# A nanobody against the helical surface of a DUF3572 protein

A helical surface that mixes hydrocarbon side chains with charged ones poses a double problem: a binder must cover the nonpolar patches while leaving nearby charges either solvated or suitably paired. The target here, a DUF3572 domain-containing protein from Alphaproteobacteria, offers such a surface. Nothing below rests on binding measurements; every structure and outcome is a prediction.

Target sequence: MNNHQAENIAIAALQYIAAHETYFDHFLASSGMEAEQIKHAITTVDFQISILDFICLDESLLLSFCQTAEIEPAEPYKAFQYLSYHN

Starting nanobody: QVQLQESGGGLVQAGGSLRLSCAVSGSIEFILIMGWYRQAPGKQREFVASIESSGRPKYRDSVKGRFTISRDNAKNTVYLQMNSLKPEDTAVYYCNADIFLSGGPPEIYDYWGQGTQVTVSS

Here is the predicted structure of the unmutated complex.
Amino acid sequence: MNNHQAENIAIAALQYIAAHETYFDHFLASSGMEAEQIKHAITTVDFQISILDFICLDESLLLSFCQTAEIEPAEPYKAFQYLSYHN
Amino acid sequence: QVQLQESGGGLVQAGGSLRLSCAVSGSIEFILIMGWYRQAPGKQREFVASIESSGRPKYRDSVKGRFTISRDNAKNTVYLQMNSLKPEDTAVYYCNADIFLSGGPPEIYDYWGQGTQVTVSS
């Protein structure tokens, strides 16, 4: 796992959640962030870490994302760990 | 590629009502915030109301209780119901949206409509 791979997984996860409005609304509710805060945060690595954390805590969401993205179910957690340690 | 089209403006007597609509079209993944701003001649553009994807609204104090913002996420459309209109509400009303684009970088872009004239006569 390297930084490029981890970021690509995080971006794919964000795109997946954004395409599914109910998931994105649930993410906002669980994070405590208001929409105005998201506008500024969305490009940051901290936001990428938060997205990966959210998706990894919901097994159904995790599995559906991984199936759509054609990656192993372990990969989002590896990306989460990588970005958390190196940022 | 993204367009915002306002409608519903016009001339109305004081105490009357108007409903503004703004439809967003284009390659959009998610609309985070939709809202309305207004600008009277010789004045700065000012916030009127906004609504998040969750349906949570915000209002300028001077319109609170008179204006109601709503959105239809399935149609990517925002509405502004304006009641008890006053001459000081006369302005060009602009639609605004913060949009996450399809297939683009993970960024939210700010888009504006062309505006619709609201004129309130005494």
């Amino acid at each position: 796992m390297n930084n490029h791979q981890a970021e690509n997984i995080a971006i794919a996860a964000l795109q997946y959640i954004a395409a599914h409005e109910t998931y994105f609304d649930h993410f906002l509710a669980s994070s405590g962030m208001e929409a105005e805060q998201i506008k500024h945060a969305i490009t940051t690595v901290d936001f990428q870490i938060s997205i990966l954390d959210f998706i990894c805590l919901d097994e159904s969401l995790l599995l559906s994302f991984c199936q759509t993205a054609e990656i192993e179910p372990a990969e989002p957690y590896k990306a989460f760990q990588y970005l958390s340690y190196h940022n | 590629q993204v367009q915002l089209q306002e409608s519903g403006g016009g001339l109305v007597q004081a105490g009357g009502s108007l409903r503004l609509s703004c439809a967003v079209s284009g390659s959009i993944e998610f609309i985070l915030i939709m809202g309305w701003y207004r600008q009277a001649p010789g004045k700065q553009r000012e916030f009127v109301a906004s609504i998040e994807s969750s349906g949570r609204p915000k209002y300028r104090d001077s319109v609170k209780g008179r204006f109601t913002i709503s959105r239809d996420n399935a149609k990517n459309t925002v509405y502004l119901q304006m009641n008890s209109l006053k001459p000081e509400d006369t302005a060009v009303y602009y639609c605004n949206a913060d949009i996450f684009l399809s297939g683009g970088p993970p960024e939210i872009y700010d888009y504006w409509g062309q505006g619709t004239q609201v004129t309130v006569s005494s």

Numbering is sequential along each chain and follows no antibody scheme. In the starting model, the binder's CDR1 and CDR3 loops cover nonpolar target residues such as A18, F24, I38 and I42, while CDR2 lies near the target's D25 and E34. Each trial is compared with the reference, the best design so far.

Trial 1. The replacements E29I and L32F, both in CDR1, give a poorer predicted binder. In the reference, binder E29 rests on target A18, and L32 fits against target A35, I38 and K39. A rigid ring may suit that space less well than leucine, but the variant cannot be placed reliably, and either replacement could be responsible.

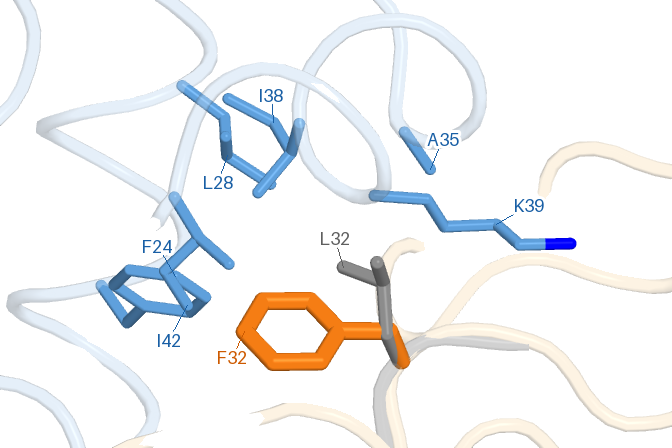
L32F is overlaid on the reference pose near target A35, I38 and K39, with the old side chain gray, the new one orange and target residues blue. Throughout, dashed lines are the polar contacts of just the one model drawn; the text counts only contacts that most of the models share.

Trial 2. F30M in CDR1 with F100Y in CDR3 is expected to hurt. Binder F30 lies against target F24, and F100 covers target L14, Q15, A18 and I42. Methionine gives up an aromatic pairing, while tyrosine brings a hydroxyl to a largely nonpolar patch. Both are plausible costs, although the new contacts are uncertain.

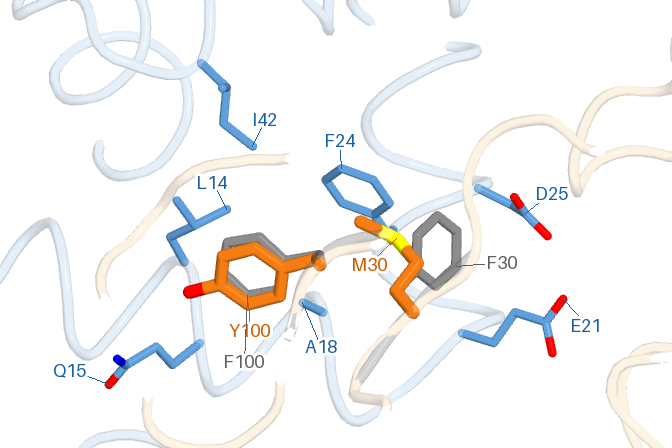
F30M and F100Y are overlaid on the reference pose beside target L14, A18, F24 and I42.

Trial 3. E52S and S53G in CDR2 are disfavored by the calculation. Binder E52 touches target A35 but sits near the like charge of E34, and binder S53 hydrogen-bonds to target D25. No dependable pose emerges. Losing the hydroxyl at position 53, along with some packing, may outweigh any relief of repulsion.

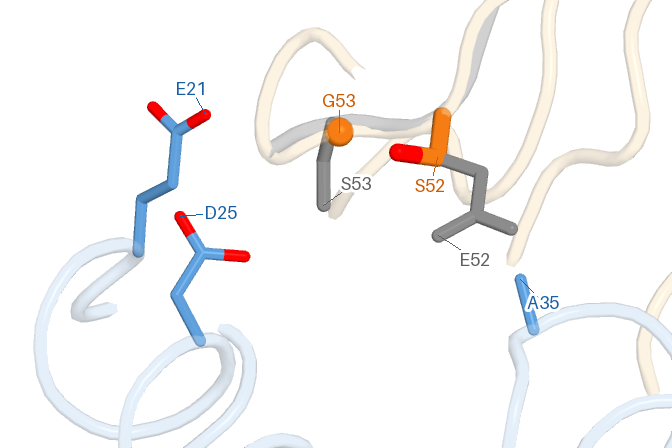
E52S and S53G appear on the reference pose with target E21, D25 and A35.

Trial 4. With E52M in CDR2 and E107S in CDR3, the nanobody is predicted to bind worse. Methionine removes the charge near target E34, and binder E107 only grazes target I42 and T43. These contacts do not explain the loss, and the variant's own are unresolved.

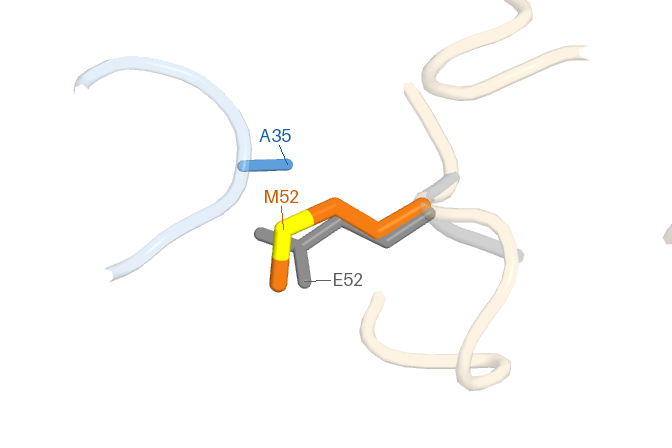
E52M appears on the reference pose beside target A35.

Trial 5. F30I in CDR1 and P106W in CDR3 make a poorer predicted binder. The first removes the ring that meets target F24; the second replaces a compact residue resting on target I11. Proline also restrains the backbone, so tryptophan may alter the loop's shape as well as its bulk, though the modelled placement is too uncertain to tell.

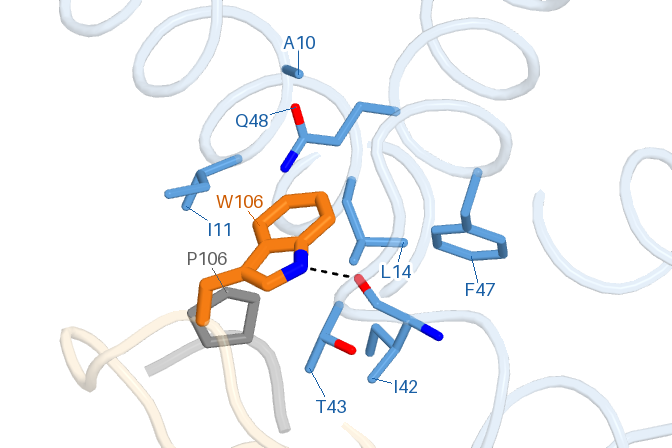
P106W is shown among target I11, L14, I42 and F47.

Trial 6. S54Y in CDR2 together with F100V in CDR3 is expected to hurt. Binder S54 makes only glancing contact with target D25, whereas F100 spans target L14, Q15, A18 and I42. Valine probably cannot reach across that patch, but there is no trustworthy pose, and the tyrosine may contribute too.

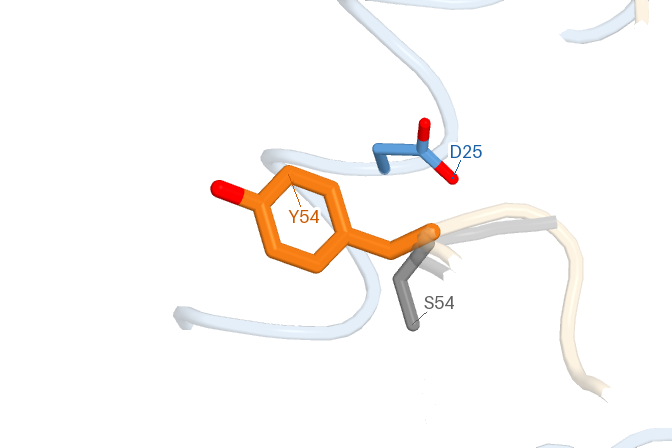
S54Y is laid onto the reference pose next to target D25.

Trial 7. S54G in CDR2 and D98I in CDR3 are disfavored by the calculation. Binder S54 has little contact to lose, but D98 forms a salt bridge with target K39, which isoleucine cannot supply. The lost charge pair is a likely cost, inferred without a reliable model of the variant complex.

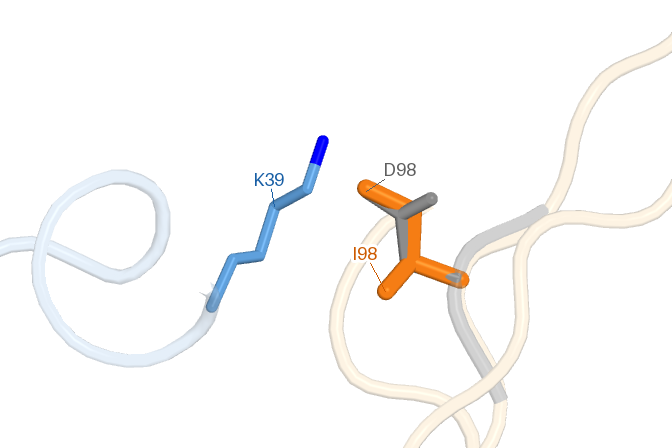
D98I is laid onto the reference pose next to target K39.

Trial 8. The single replacement I33P in CDR1 is predicted to bind far worse. Binder I33 lies against target A35, and with proline there the complex has no well-defined arrangement. Proline removes a backbone NH and restricts backbone angles, so the damage may extend beyond one contact to the conformation of the loop.

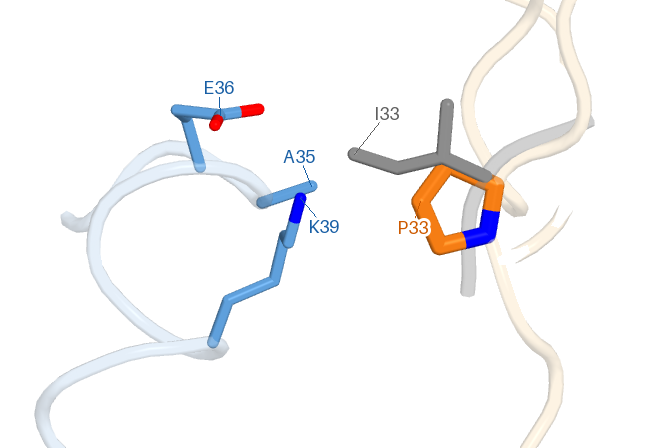
I33P is superimposed on the reference pose near target A35, E36 and K39.

Trial 9. Combining F30I and L32F in CDR1 gives a poorer predicted binder. The original side chains meet target F24 and the A35, I38 and K39 cluster, respectively; their successors cannot be located with confidence. Neither replacement is tested alone, so their costs remain entangled. The starting design is still the reference.

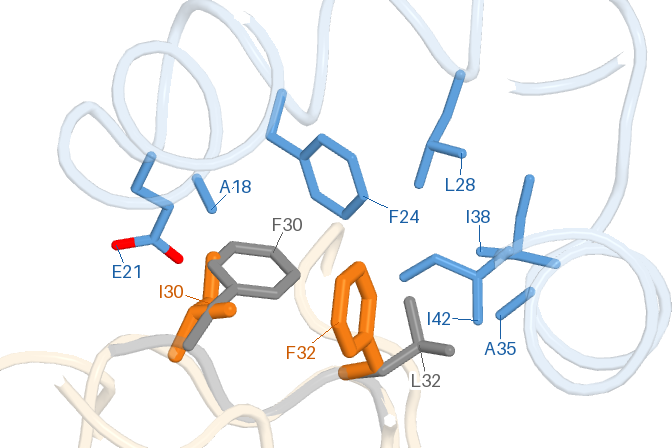
F30I and L32F are superimposed on the reference pose near target F24, L28, A35 and I38.

Trial 10. E29R in CDR1 with S53D in CDR2 is favored by the calculation and becomes the reference. The pose shifts. Where binder E29 touched target A18, R29 lies along target I11 and hydrogen-bonds to Q15, a use for both arginine's hydrocarbon stem and its polar tip. Binder position 53 trades its hydrogen bond to target D25 for contact with A19. Binder F30 moves from target F24 to Q15, and binder E52 leaves the vicinity of target E34 and meets F24. The gain may belong to this whole rearrangement.

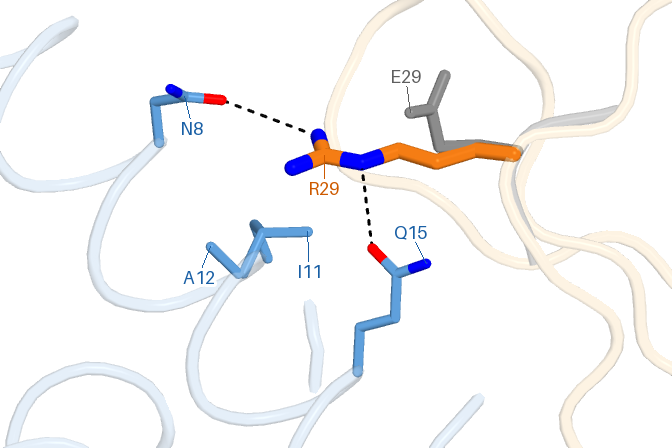
E29R is shown with target N8, I11, A12 and Q15, with the earlier binder laid onto the new pose.

Trial 11. S54G alone is predicted to bind far better and is carried forward. Binder S54 touches target A19, H20 and E21 and makes a backbone-to-backbone hydrogen bond with A18. Glycine keeps only that bond, while binder R56 gains contact with target D25 and binder F100 with target I42. Removing the side chain may let CDR2 settle more comfortably against the helix. In trial 7, the same replacement came with D98I and started from a different pose.

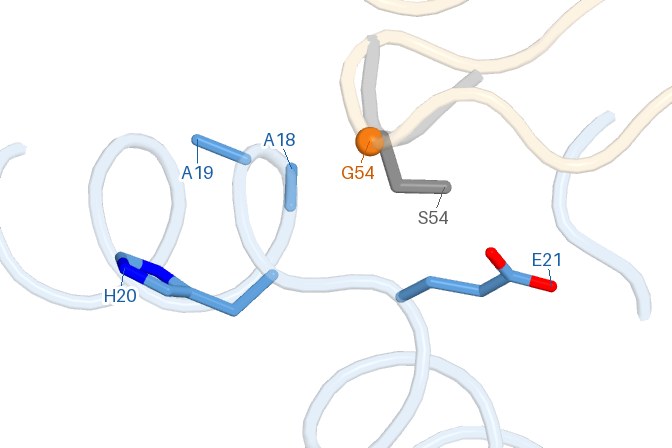
S54G is shown against target A18, A19, H20 and E21.

Trial 12. F30Y in CDR1 and G54Q in CDR2 are expected to hurt greatly. Binder F30 rests on target Q15, and G54 bonds to the backbone of target A18. The variant has no credible pose. Restoring a side chain at position 54 may obstruct that close approach, consistent with trial 11, though the added hydroxyl at position 30 could also matter.

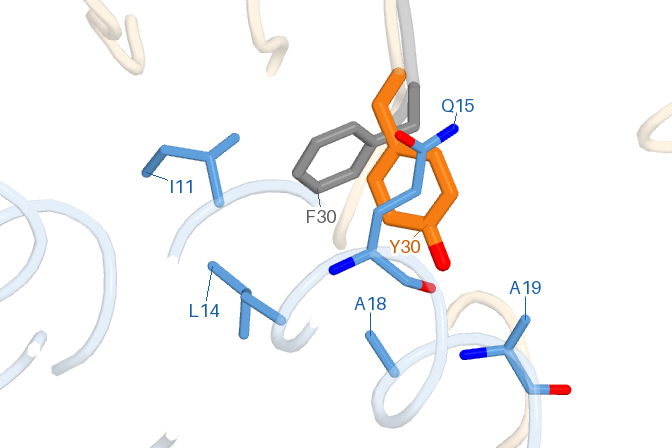
F30Y is overlaid on the reference pose near target I11, L14, Q15 and A18.

Trial 13. D53L in CDR2 yields a poorer predicted binder and is set aside. Leucine touches target A18 and A19, just as aspartate does. Elsewhere, binder R29 switches its hydrogen bond from target Q15 to N8 and gains contact with I11, while binder E52 and F100 lose their contacts with target A35 and I42, respectively. The cost may therefore be indirect.

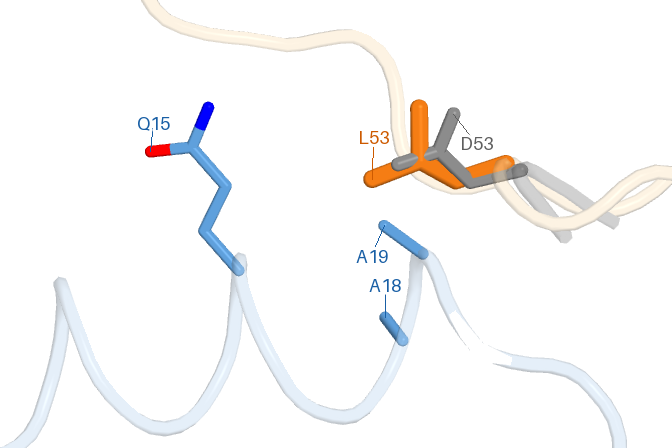
D53L is shown with target Q15, A18 and A19.

Trial 14. E52R together with D53L is predicted to bind better, and both enter the reference. Binder E52 sits near the like charge of target D25; R52 instead forms salt bridges with target E21 and D25 and keeps contact with F24. Binder L53 again meets target A18 and A19, and binder G54 gains a backbone hydrogen bond to target E21, although binder K58 loses its salt bridge with target E34. Since D53L alone is disfavored, the credit goes to E52R, probably for turning repulsion into attraction.

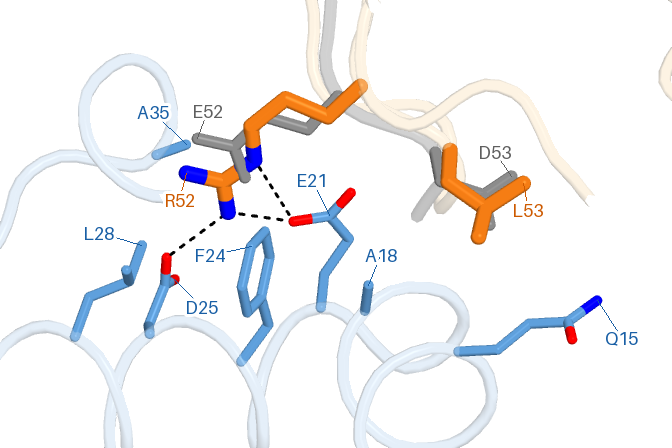
E52R and D53L are shown with target A18, E21, F24 and D25.

Trial 15. R56N in CDR2 and P106V in CDR3 leave predicted binding about the same, and the reference stands. Asparagine keeps contact with target E21 but lacks R56's backbone hydrogen bond to it and the salt bridge with target D25. Valine covers target E7 and I11 as proline does. The bridge may be dispensable because binder R52 already pairs with D25, or the two replacements may offset each other.

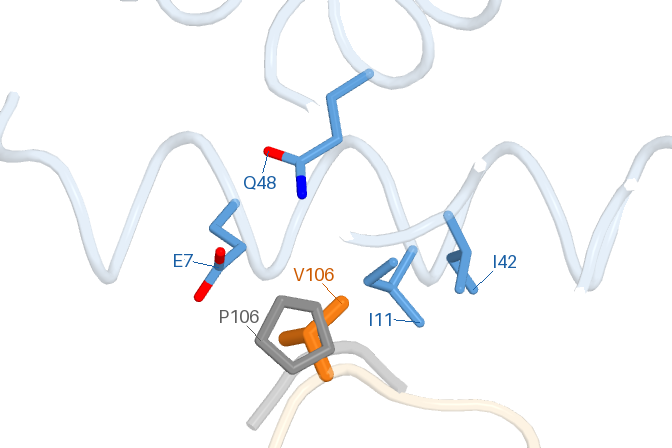
P106V is shown with target E7, I11, I42 and Q48.

Trial 16. F30L in CDR1 with R56Y in CDR2 is strongly disfavored by the calculation. Leucine removes the ring lying on target Q15, and tyrosine puts a bulky neutral group where arginine meets target E21 and D25. The new contacts cannot be assigned. Given trial 15, lost charge alone seems an insufficient explanation; tyrosine's shape or the loss of binder F30 may matter more.

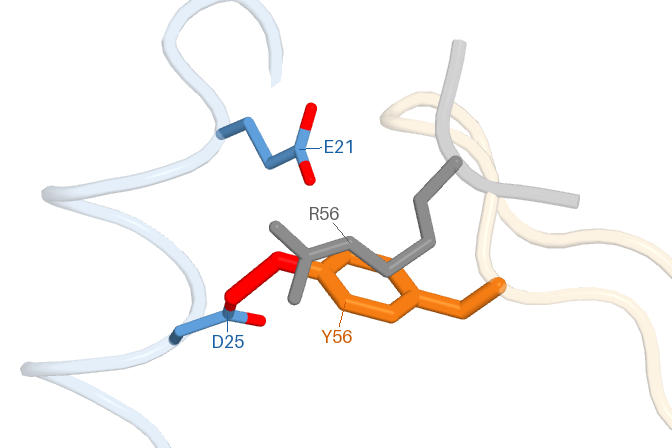
R56Y is overlaid on the reference pose beside target E21 and D25.

The best design overall is that of trial 14, which differs from the start by E29R, E52R, S53L and S54G. It is predicted to bind far better than the starting nanobody, and its interface is modelled with confidence.

Final nanobody: QVQLQESGGGLVQAGGSLRLSCAVSGSIRFILIMGWYRQAPGKQREFVASIRLGGRPKYRDSVKGRFTISRDNAKNTVYLQMNSLKPEDTAVYYCNADIFLSGGPPEIYDYWGQGTQVTVSS

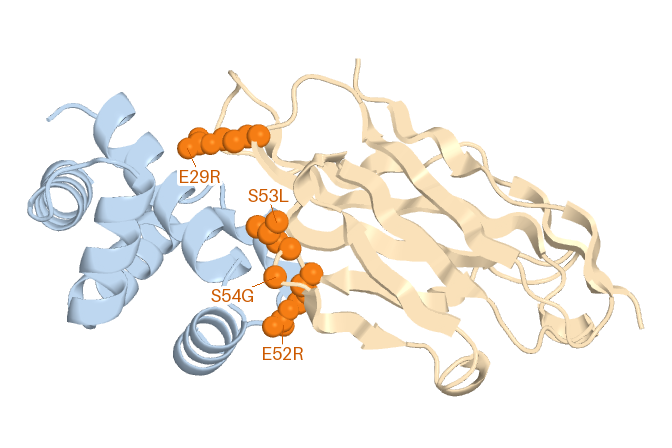
The final complex is shown with the target pale blue, the binder pale orange and the side chains that differ from the start as orange spheres.

Against this target, the predictions favor a CDR2 that approaches closely and complements the acidic pair E21 and D25. The clearest preferences are glycine at binder position 54, whose backbone bonds to target A18, and arginine at 52. Arginine at binder position 29 suits the target's N8 and I11, though its benefit is never isolated. Leucine at 53 is accommodated alongside R52 but disfavored alone, and position 56 accepts asparagine, at least when paired with P106V.

The favored design also keeps nonpolar side chains at binder F30, L32, I33, F100 and I108, which cover target Q15, I38, A35, I11 and I42, and carboxylates at binder D98 and D110, which pair with target K39. The predictions argue against proline at 33, a side chain at 54 and a negative charge at 52 in the final pose. Less directly, because the evidence comes from paired replacements, they discourage enlarging L32, neutralizing D98 or exchanging the phenylalanines at 30 and 100.